The target is an ABM domain-containing protein from Rhodobacterales.

Target sequence: MIIRIFQVTVHEGKEDEFRDFFLDTALPLMKRQDGLVSITPGLPRPESPQDFTMVMVWTDLGALRAFAGEDWRHAHIHADEANLVKARRLSHYELAESAS

Starting antibody Fv, numbered sequentially along each chain: VH: EVQLQESGPSLVKPSQTLSLTCSVTGDSVTSYIWSWIRKFPGNKLEYMGYIFLDGDTLYHPSLKSRISITRDTSKNQYYLQLNSVTTEDTATYYCARIRPQYWGQGTSVTVSS VL: DIVLTQSPATLSVTPGDSVSLSCRASQSVYILLHWYQQKSHESPRLLIKYASELASGIPSRFSGSGSGTDFTLSINSVETEDFGMYFCQQSGGTIYTFGGGTKLEIK

In silico complex, binder last:
């Protein structure tokens, strides 16, 4: 299983608009993706008020490639959010263990 | 400014198909998530289903066998079809965008013989 | 389905009173709980999103609190324009659901 961590910093003053998109457009769309095992959206804390994250677990690389396409290692931003994002980061890990 | 307007019949006979149109101005139906919601007599609200920005749909399980939500991107409209209606489908029907939120004004539909 | 239980069903108040409306979810929806106002012959109007965030254009006398299963809408110093129906709505489940509503009426 593959861990995919999406992190974004939005422009100052765009936090509310991005949160609406993030929770009510991006998240529902992601929840429907085949091969997504889990998804955890993270909202900003006061220490980093412009930073959002989405932590995902995918069944395998094939499922991830079906979602993200051939350029799966790089983040792609929907047209609806493009003007809100200042910076983005994407990382991938092999799942070693999951404990609750 | 985003605006939504419902249109369709106000009276439908039992066993027929209810067909409604949502006309959208101010944004594309291919952005965000668009829904149909109904308000029954007695003030109960129900999400009927959604059409996602990629055209995929999600329906309330109780309606799944008889509901269809579609869109026409060239007209910037999306549609509700509800087959085999009964008097229990009598309601005010709203089209709405999930977020940022916009609602149509609603259209009253009575199912009666 | 996630069931939202609103209480009280009716709340009778005098303008200037402060009030609280309750919404309880049958399972955790985290912060994905929203509040709407609906007046007669109008479409629902979003008041509070994500439990506590005031929607655009909504007066600051409205506020929301809670997370998980227990949520509150507060109106500080009710005005005559505030009378009507109030609904909570969750977006944490696959299917979004509404509560049964609370009627805010003049005493």
């Amino acid at each position: 299983m593959i861990i995919r961590i999406f992190q974004v910093t939005v422009h100052e003053g765009k936090e509310d608009e991005f949160r609406d998109f993030f929770l009510d457009t991006a998240l529902p769309l992601m929840k429907r993706q085949d091969g997504l095992v889990s998804i955890t959206p993270g909202l900003p804390r006061p220490e980093s008020p412009q930073d959002f994250t989405m932590v995902m677990v995918w069944t395998d690389l094939g499922a991830l490639r079906a979602f993200a396409g051939e350029d799966w290692r790089h983040a792609h931003i929907h047209a609806d959010e493009a003007n809100l994002v200042k910076a983005r980061r994407l990382s991938h890990y092999e799942l070693a263990e999951s404990a609750s | 400014e985003v605006q939504l307007q419902e249109s369709g019949p106000s009276l439908v006979k039992p066993s027929q198909t209810l067909s409604l149109t949502c006309s959208v101005t101010g944004d594309s139906v291919t952005s965000y998530i668009w829904s149909w919601i109904r308000k029954f007599p007695g003030n109960k609200l129900e999400y009927m289903g959604y059409i996602f920005l990629d055209g995929d749909t999600l329906y309330h399980p109780s309606l799944k066998s008889r509901i269809s939500i579609t869109r026409d991107t060239s007209k910037n409209q999306y549609y509700l079809q509800l087959n085999s209606v009964t008097t229990e489908d009598t309601a005010t029907y709203y089209c709405a965008r999930i977020r940022p939120q916009y609602w149509g004004q609603g259209t009253s539909v009575t199912v009666s013989s | 389905d996630i069931v939202l239980t609103q209480s009280p069903a009716t709340l009778s108040v005098t303008p200037g009173d402060s009030v609280s409306l309750s919404c309880r979810a049958s399972q955790s929806v985290y912060i994905l709980l929203h509040w709407y106002q609906q007046k007669s012959h109008e479409s629902p109007r979003l008041l509070i999103k994500y439990a506590s965030e005031l929607a655009s254009g909504i007066p600051s006398r409205f506020s929301g609190s809670g997370s998980g299963t227990d949520f509150t809408l507060s109106i500080n110093s009710v005005e005559t324009e505030d009378f009507g129906m109030y609904f909570c709505q969750q977006s944490g489940g696959t299917i979004y659901t509404f509560g049964g509503g609370t009627k805010l009426e003049i005493k």

All structures and binding effects here are evaluated by computation, not measured.

Round 1 changes light-chain G to D at position 92, and the result scores about level with the starting design. The backbone hydrogen bond to target K31 survives, and the aspartate adds a salt bridge to the same lysine. Exposed charge pairs often gain little over contact with water, which may be the case here. The start remains the working design.

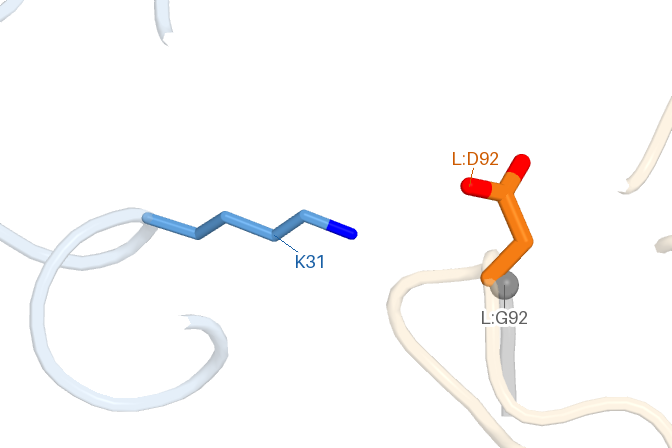
Light-chain G to D at position 92 beside target K31, with the old residue in gray, the new one in orange and the target in blue. Only one of the repeated predictions is pictured each time, with dashes for its possible hydrogen bonds; a bond that most other predictions lack is treated as absent in the text.

Round 2 pairs heavy-chain S to V at position 31 with light-chain K to A at position 49. The combination is computed to be strongly unfavorable, and no reliable binding pose emerges. The serine only grazed target D80, but the lysine, a framework residue, formed salt bridges with target D16 and D20. Losing that charge is the likelier cause, though the two substitutions are not tested apart.

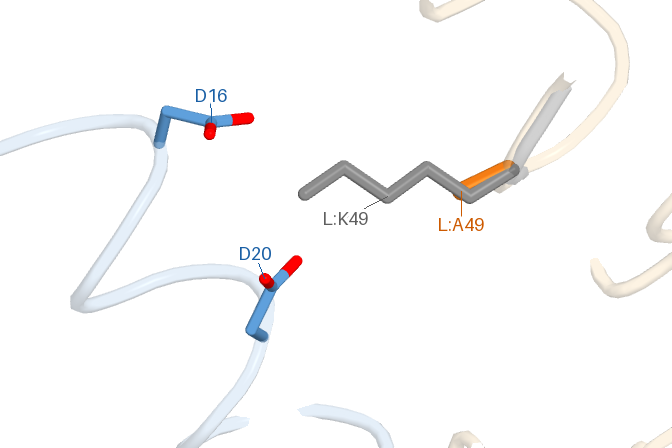
Light-chain K to A at position 49 near target D16 and D20, with the variant laid onto the earlier pose.

With heavy-chain R to F at position 99 and light-chain I to N at position 31, round 3 scores far below the working design. The arginine lay against target D24 and paired with its charge, while the isoleucine just brushed target L43. An aromatic ring may sit poorly beside the aspartate, but the variant cannot be placed well enough to tell.

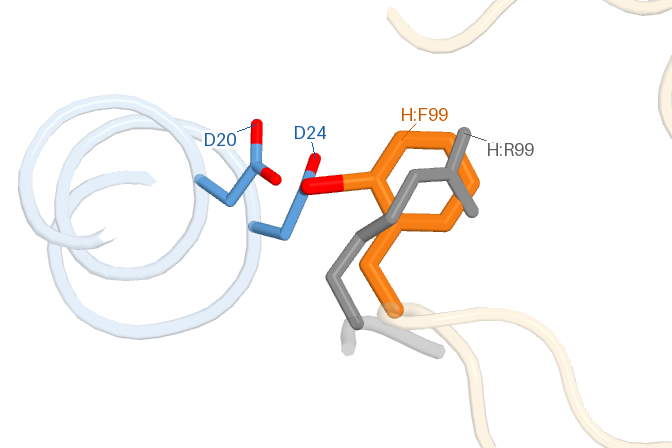
Heavy-chain R to F at position 99, with target D20 and D24.

Round 4 tries heavy-chain Y to R at position 32 and light-chain Y to V at position 50, which together are computed to be very unfavorable. The pose again becomes uncertain. The heavy-chain tyrosine hardly reached target T25, whereas light-chain Y50, in CDR-L2, rested against target R19, D20, L23 and D24 and hydrogen-bonded to both aspartates. Valine has neither that reach nor a hydroxyl, making it the main suspect.

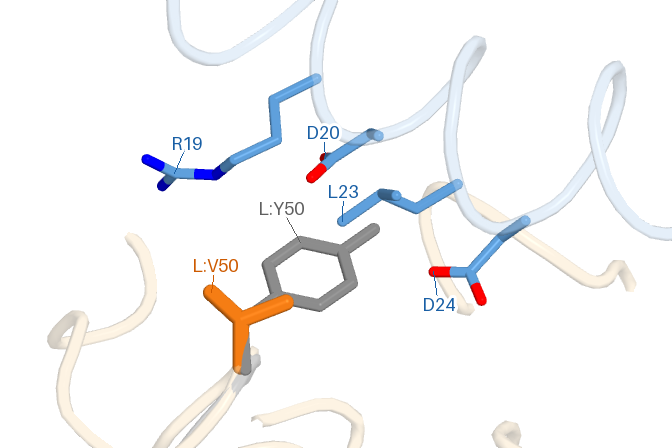
Light-chain Y to V at position 50, laid onto the earlier pose beside target R19, D20, L23 and D24.

In round 5, heavy-chain R to P at position 99 and light-chain E to R at position 53 leave the score essentially unchanged. Proline keeps the contact with target D24 but gives up the salt bridge. Light-chain E53 paired with target R19 while sitting near the like charges of D16 and D20. Arginine reverses the problem, pairing with D16 but lying against the positive R19. Neither substitution is kept.

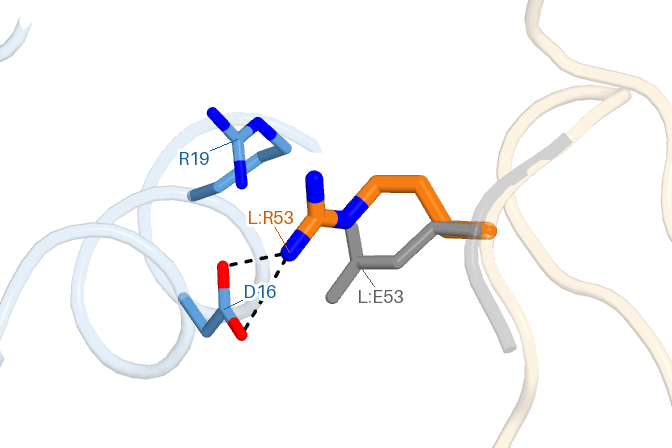
Light-chain E to R at position 53, with target D16 and R19.

Round 6 combines heavy-chain I to R at position 98 with light-chain Y to W at position 50 and scores well below the working design, with no dependable pose. The isoleucine, in CDR-H3, sat against target D24, as did the tyrosine. Tryptophan is aromatic too, but it is bulkier and lacks the hydroxyl. Either larger side chain could crowd this patch.

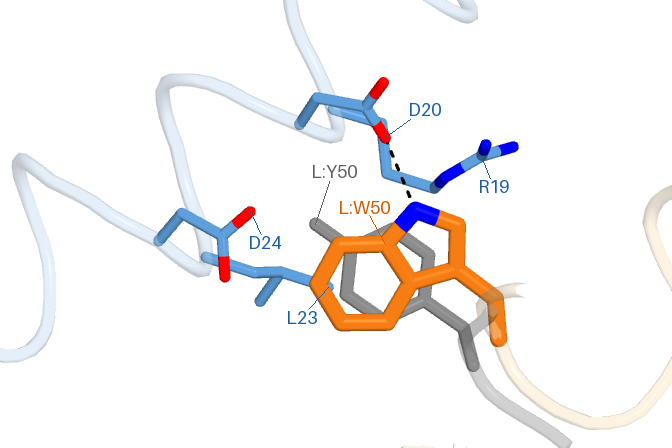
Light-chain Y to W at position 50, with target R19, D20, L23 and D24.

A single substitution, heavy-chain D to G at position 56, is computed to be favorable in round 7. The aspartate's salt bridge to target R32 disappears, as does the backbone hydrogen bond from heavy-chain T57, but heavy-chain D54 takes over as the arginine's partner. Heavy-chain R99 also gains contact with target D20. Glycine may let CDR-H2 settle into a better arrangement. This becomes the working design.

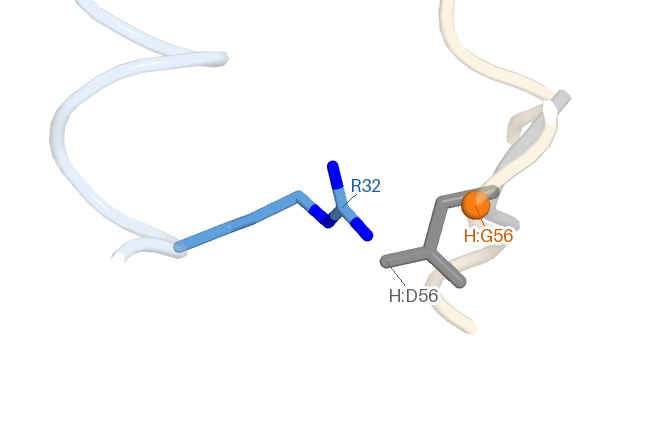
Heavy-chain D to G at position 56, with target R32.

Round 8 brings heavy-chain I to Y at position 33 and light-chain Y to E at position 50. The pair scores far below the new working design, and its placement is unresolved. The isoleucine fitted against target T25 and P28, where tyrosine may be too large. Glutamate would put a negative charge beside target D20 and D24, so both substitutions are plausible culprits.

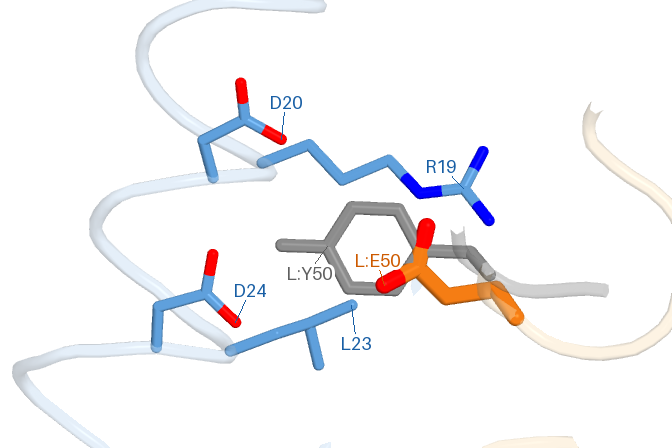
Light-chain Y to E at position 50, with target R19, D20, L23 and D24.

On its own, light-chain Y to K at position 50 is computed to be unfavorable in round 9. Lysine looks well matched, forming salt bridges with target D20 and D24 and still touching L23. However, it loses the tyrosine's close fit against R19 and the two aspartates. The ring's broad surface and hydrogen bonding appear to be worth more than complementary charge.

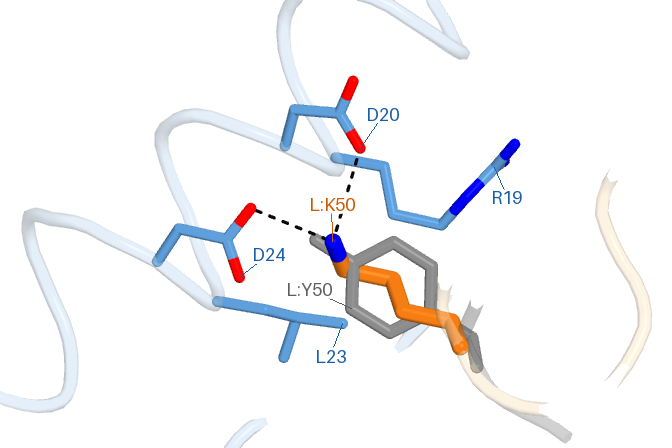
Light-chain Y to K at position 50, with target R19, D20, L23 and D24.

Round 10, heavy-chain P to R at position 100, scores on a par with the working design. The proline had no consistent contact, and arginine reaches target E17 to form a salt bridge. Other contacts shift, with heavy-chain R99 gaining a salt bridge to target E81 and light-chain Y50 fitting less closely against D24. Gains and losses may cancel, and the proline stays.

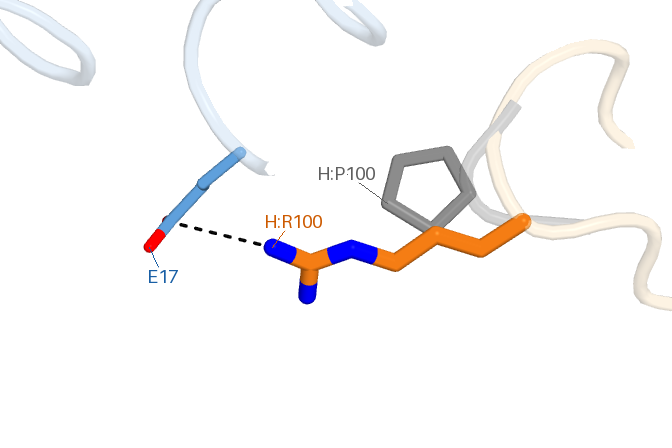
Heavy-chain P to R at position 100, with target E17.

Heavy-chain R to P at position 99 returns in round 11, now with light-chain E to Y at position 53, and the variant scores above the working design. Proline still touches target D24, without the salt bridge. Tyrosine lies against target R19, giving up the glutamate's charge pairing but removing a negative charge near D16 and D20. That relief may help, although this round cannot divide the credit. Both substitutions are carried forward.

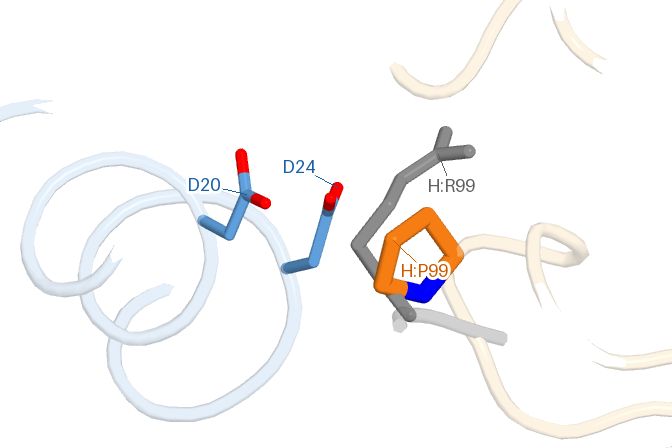
Heavy-chain R to P at position 99, with target D20 and D24.

Round 12 makes heavy-chain S to A at position 31 and light-chain L to Y at position 32, a pairing computed to be highly unfavorable. Alanine loses the hydrogen bond that the serine makes to target D80 in the working design. The tyrosine extends the leucine's contact from target L23 to L27, but light-chain Y50 loses its hydrogen bond to D20. The bigger ring may disturb the fit nearby.

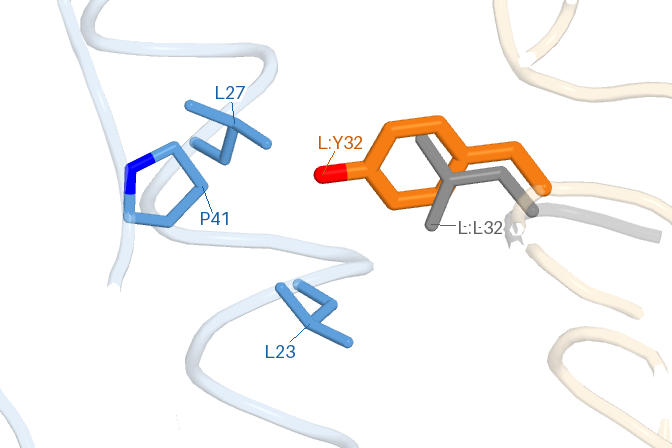
Light-chain L to Y at position 32, with target L23, L27 and P41.

In round 13, heavy-chain P to R at position 100 and light-chain Y to G at position 30 are computed to be favorable, and both enter the working design. Arginine again pairs with target E17, and heavy-chain P99 gains contact with D20. Neither residue at light-chain position 30 touches the target consistently. Since the same arginine was neutral earlier, the gain could reflect its new proline neighbor or an indirect effect of the glycine.

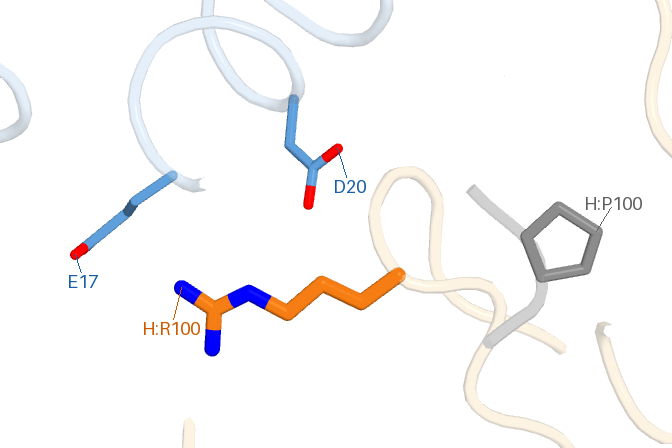
Heavy-chain P to R at position 100 near target E17 and D20, with the old binder laid onto the new pose.

Round 14 changes heavy-chain I to M at position 98 and light-chain L to V at position 32, and lands far below the working design in score. Both look conservative, yet methionine only skims target D24 and the shorter valine loses its hold on L23. A new salt bridge from heavy-chain R100 to target D24 does not compensate, suggesting that side-chain shape matters at one or both positions.

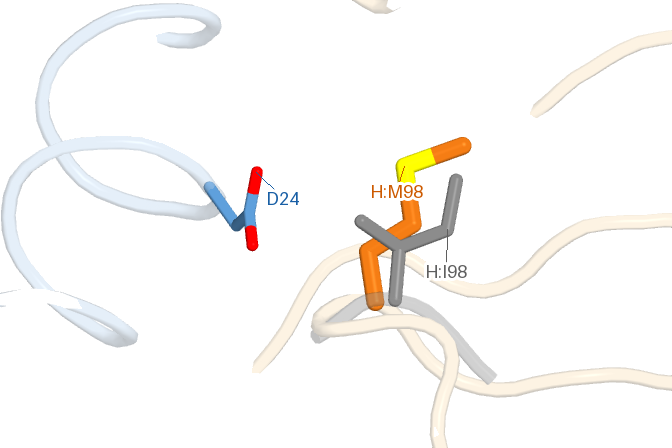
Heavy-chain I to M at position 98, with target D24.

Heavy-chain D to Y at position 54 and light-chain Y to I at position 96 make round 15 strongly unfavorable by computation. The new tyrosine contacts target L29 and hydrogen-bonds to R32, but with heavy-chain D56 already gone, that arginine is left without a salt bridge. Heavy-chain L53 also loses contact with target T25, and the light-chain substitution removes a faint touch on P28. The missing charge may matter most, but it is not isolated.

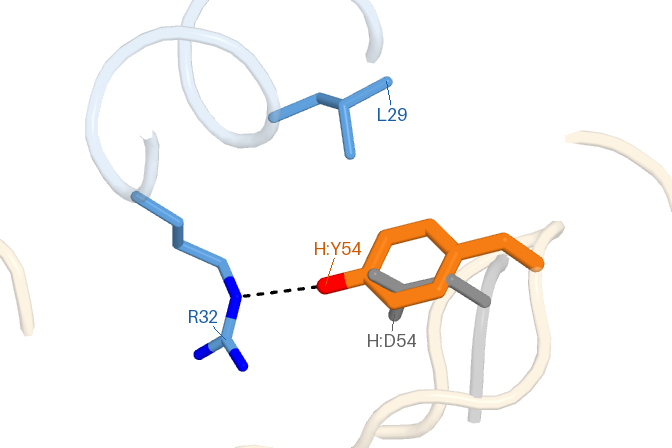
Heavy-chain D to Y at position 54, with target L29 and R32.

Round 16 reverts light-chain Y to E at position 53, which scores below the working design. Glutamate regains its salt bridge to target R19 but again sits near D16 and D20, and light-chain K49 loses its salt bridge to D16. This lone substitution supports the idea that a neutral ring suits the mixed charges here better than an acid does.

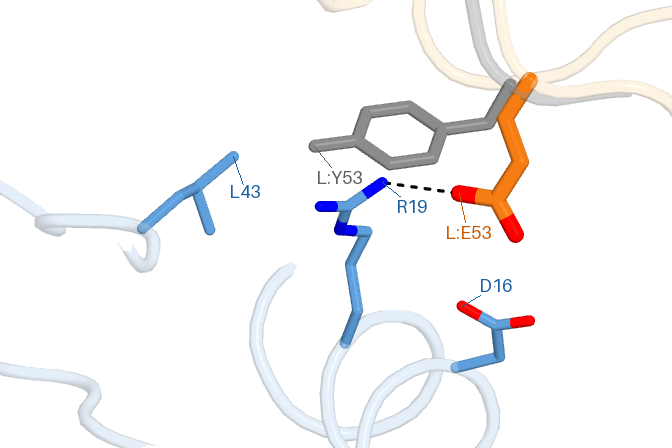
Light-chain Y to E at position 53, with target D16, R19 and L43.

The best design overall comes from round 13. It scores far above the start and has a confidently predicted interface. It carries heavy-chain G56, P99 and R100, together with light-chain G30 and Y53.

Final sequence: VH: EVQLQESGPSLVKPSQTLSLTCSVTGDSVTSYIWSWIRKFPGNKLEYMGYIFLDGGTLYHPSLKSRISITRDTSKNQYYLQLNSVTTEDTATYYCARIPRQYWGQGTSVTVSS VL: DIVLTQSPATLSVTPGDSVSLSCRASQSVGILLHWYQQKSHESPRLLIKYASYLASGIPSRFSGSGSGTDFTLSINSVETEDFGMYFCQQSGGTIYTFGGGTKLEIK

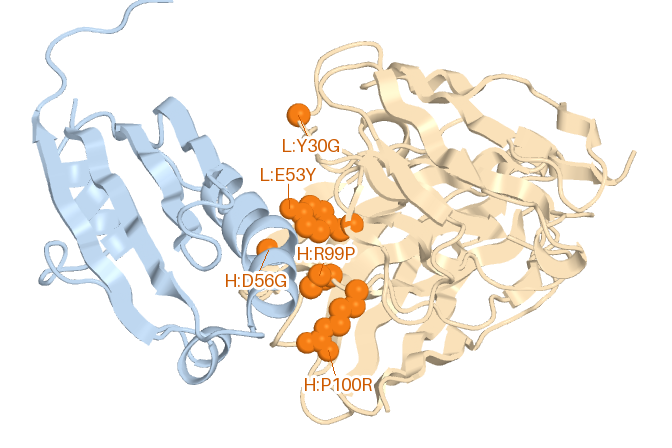
The final complex, with the target in pale blue, the binder in pale orange and the changed side chains as orange spheres.

The predictions favor a binder that follows the target's helical surface from D16 to R32, matching both shape and charge. At the acidic end, they favor light-chain Y50 spanning target R19, D20, L23 and D24, with neutral light-chain Y53 against R19. Positive side chains flank this patch: light-chain K49 meets target D16 and D20, and heavy-chain R100 meets E17.

Along the middle, the favored contacts are nonpolar and closely fitted, with light-chain L32 on target L23, heavy-chain I98 and P99 at D24, and heavy-chain L53, I33 and F52 around T25 and P28. At the basic end, heavy-chain D54 pairs with target R32, with glycine preferred over aspartate at heavy-chain position 56, while the backbone of light-chain G92 hydrogen-bonds to target K31.

The predictions argue against replacing light-chain Y50 or putting an acid at light-chain position 53. More tentatively, since the evidence comes from paired substitutions, they discourage reshaping heavy-chain I98 or light-chain L32, or removing the charges of light-chain K49 and heavy-chain D54. An extra salt bridge does not by itself promise better predicted binding, especially when it costs a close fit.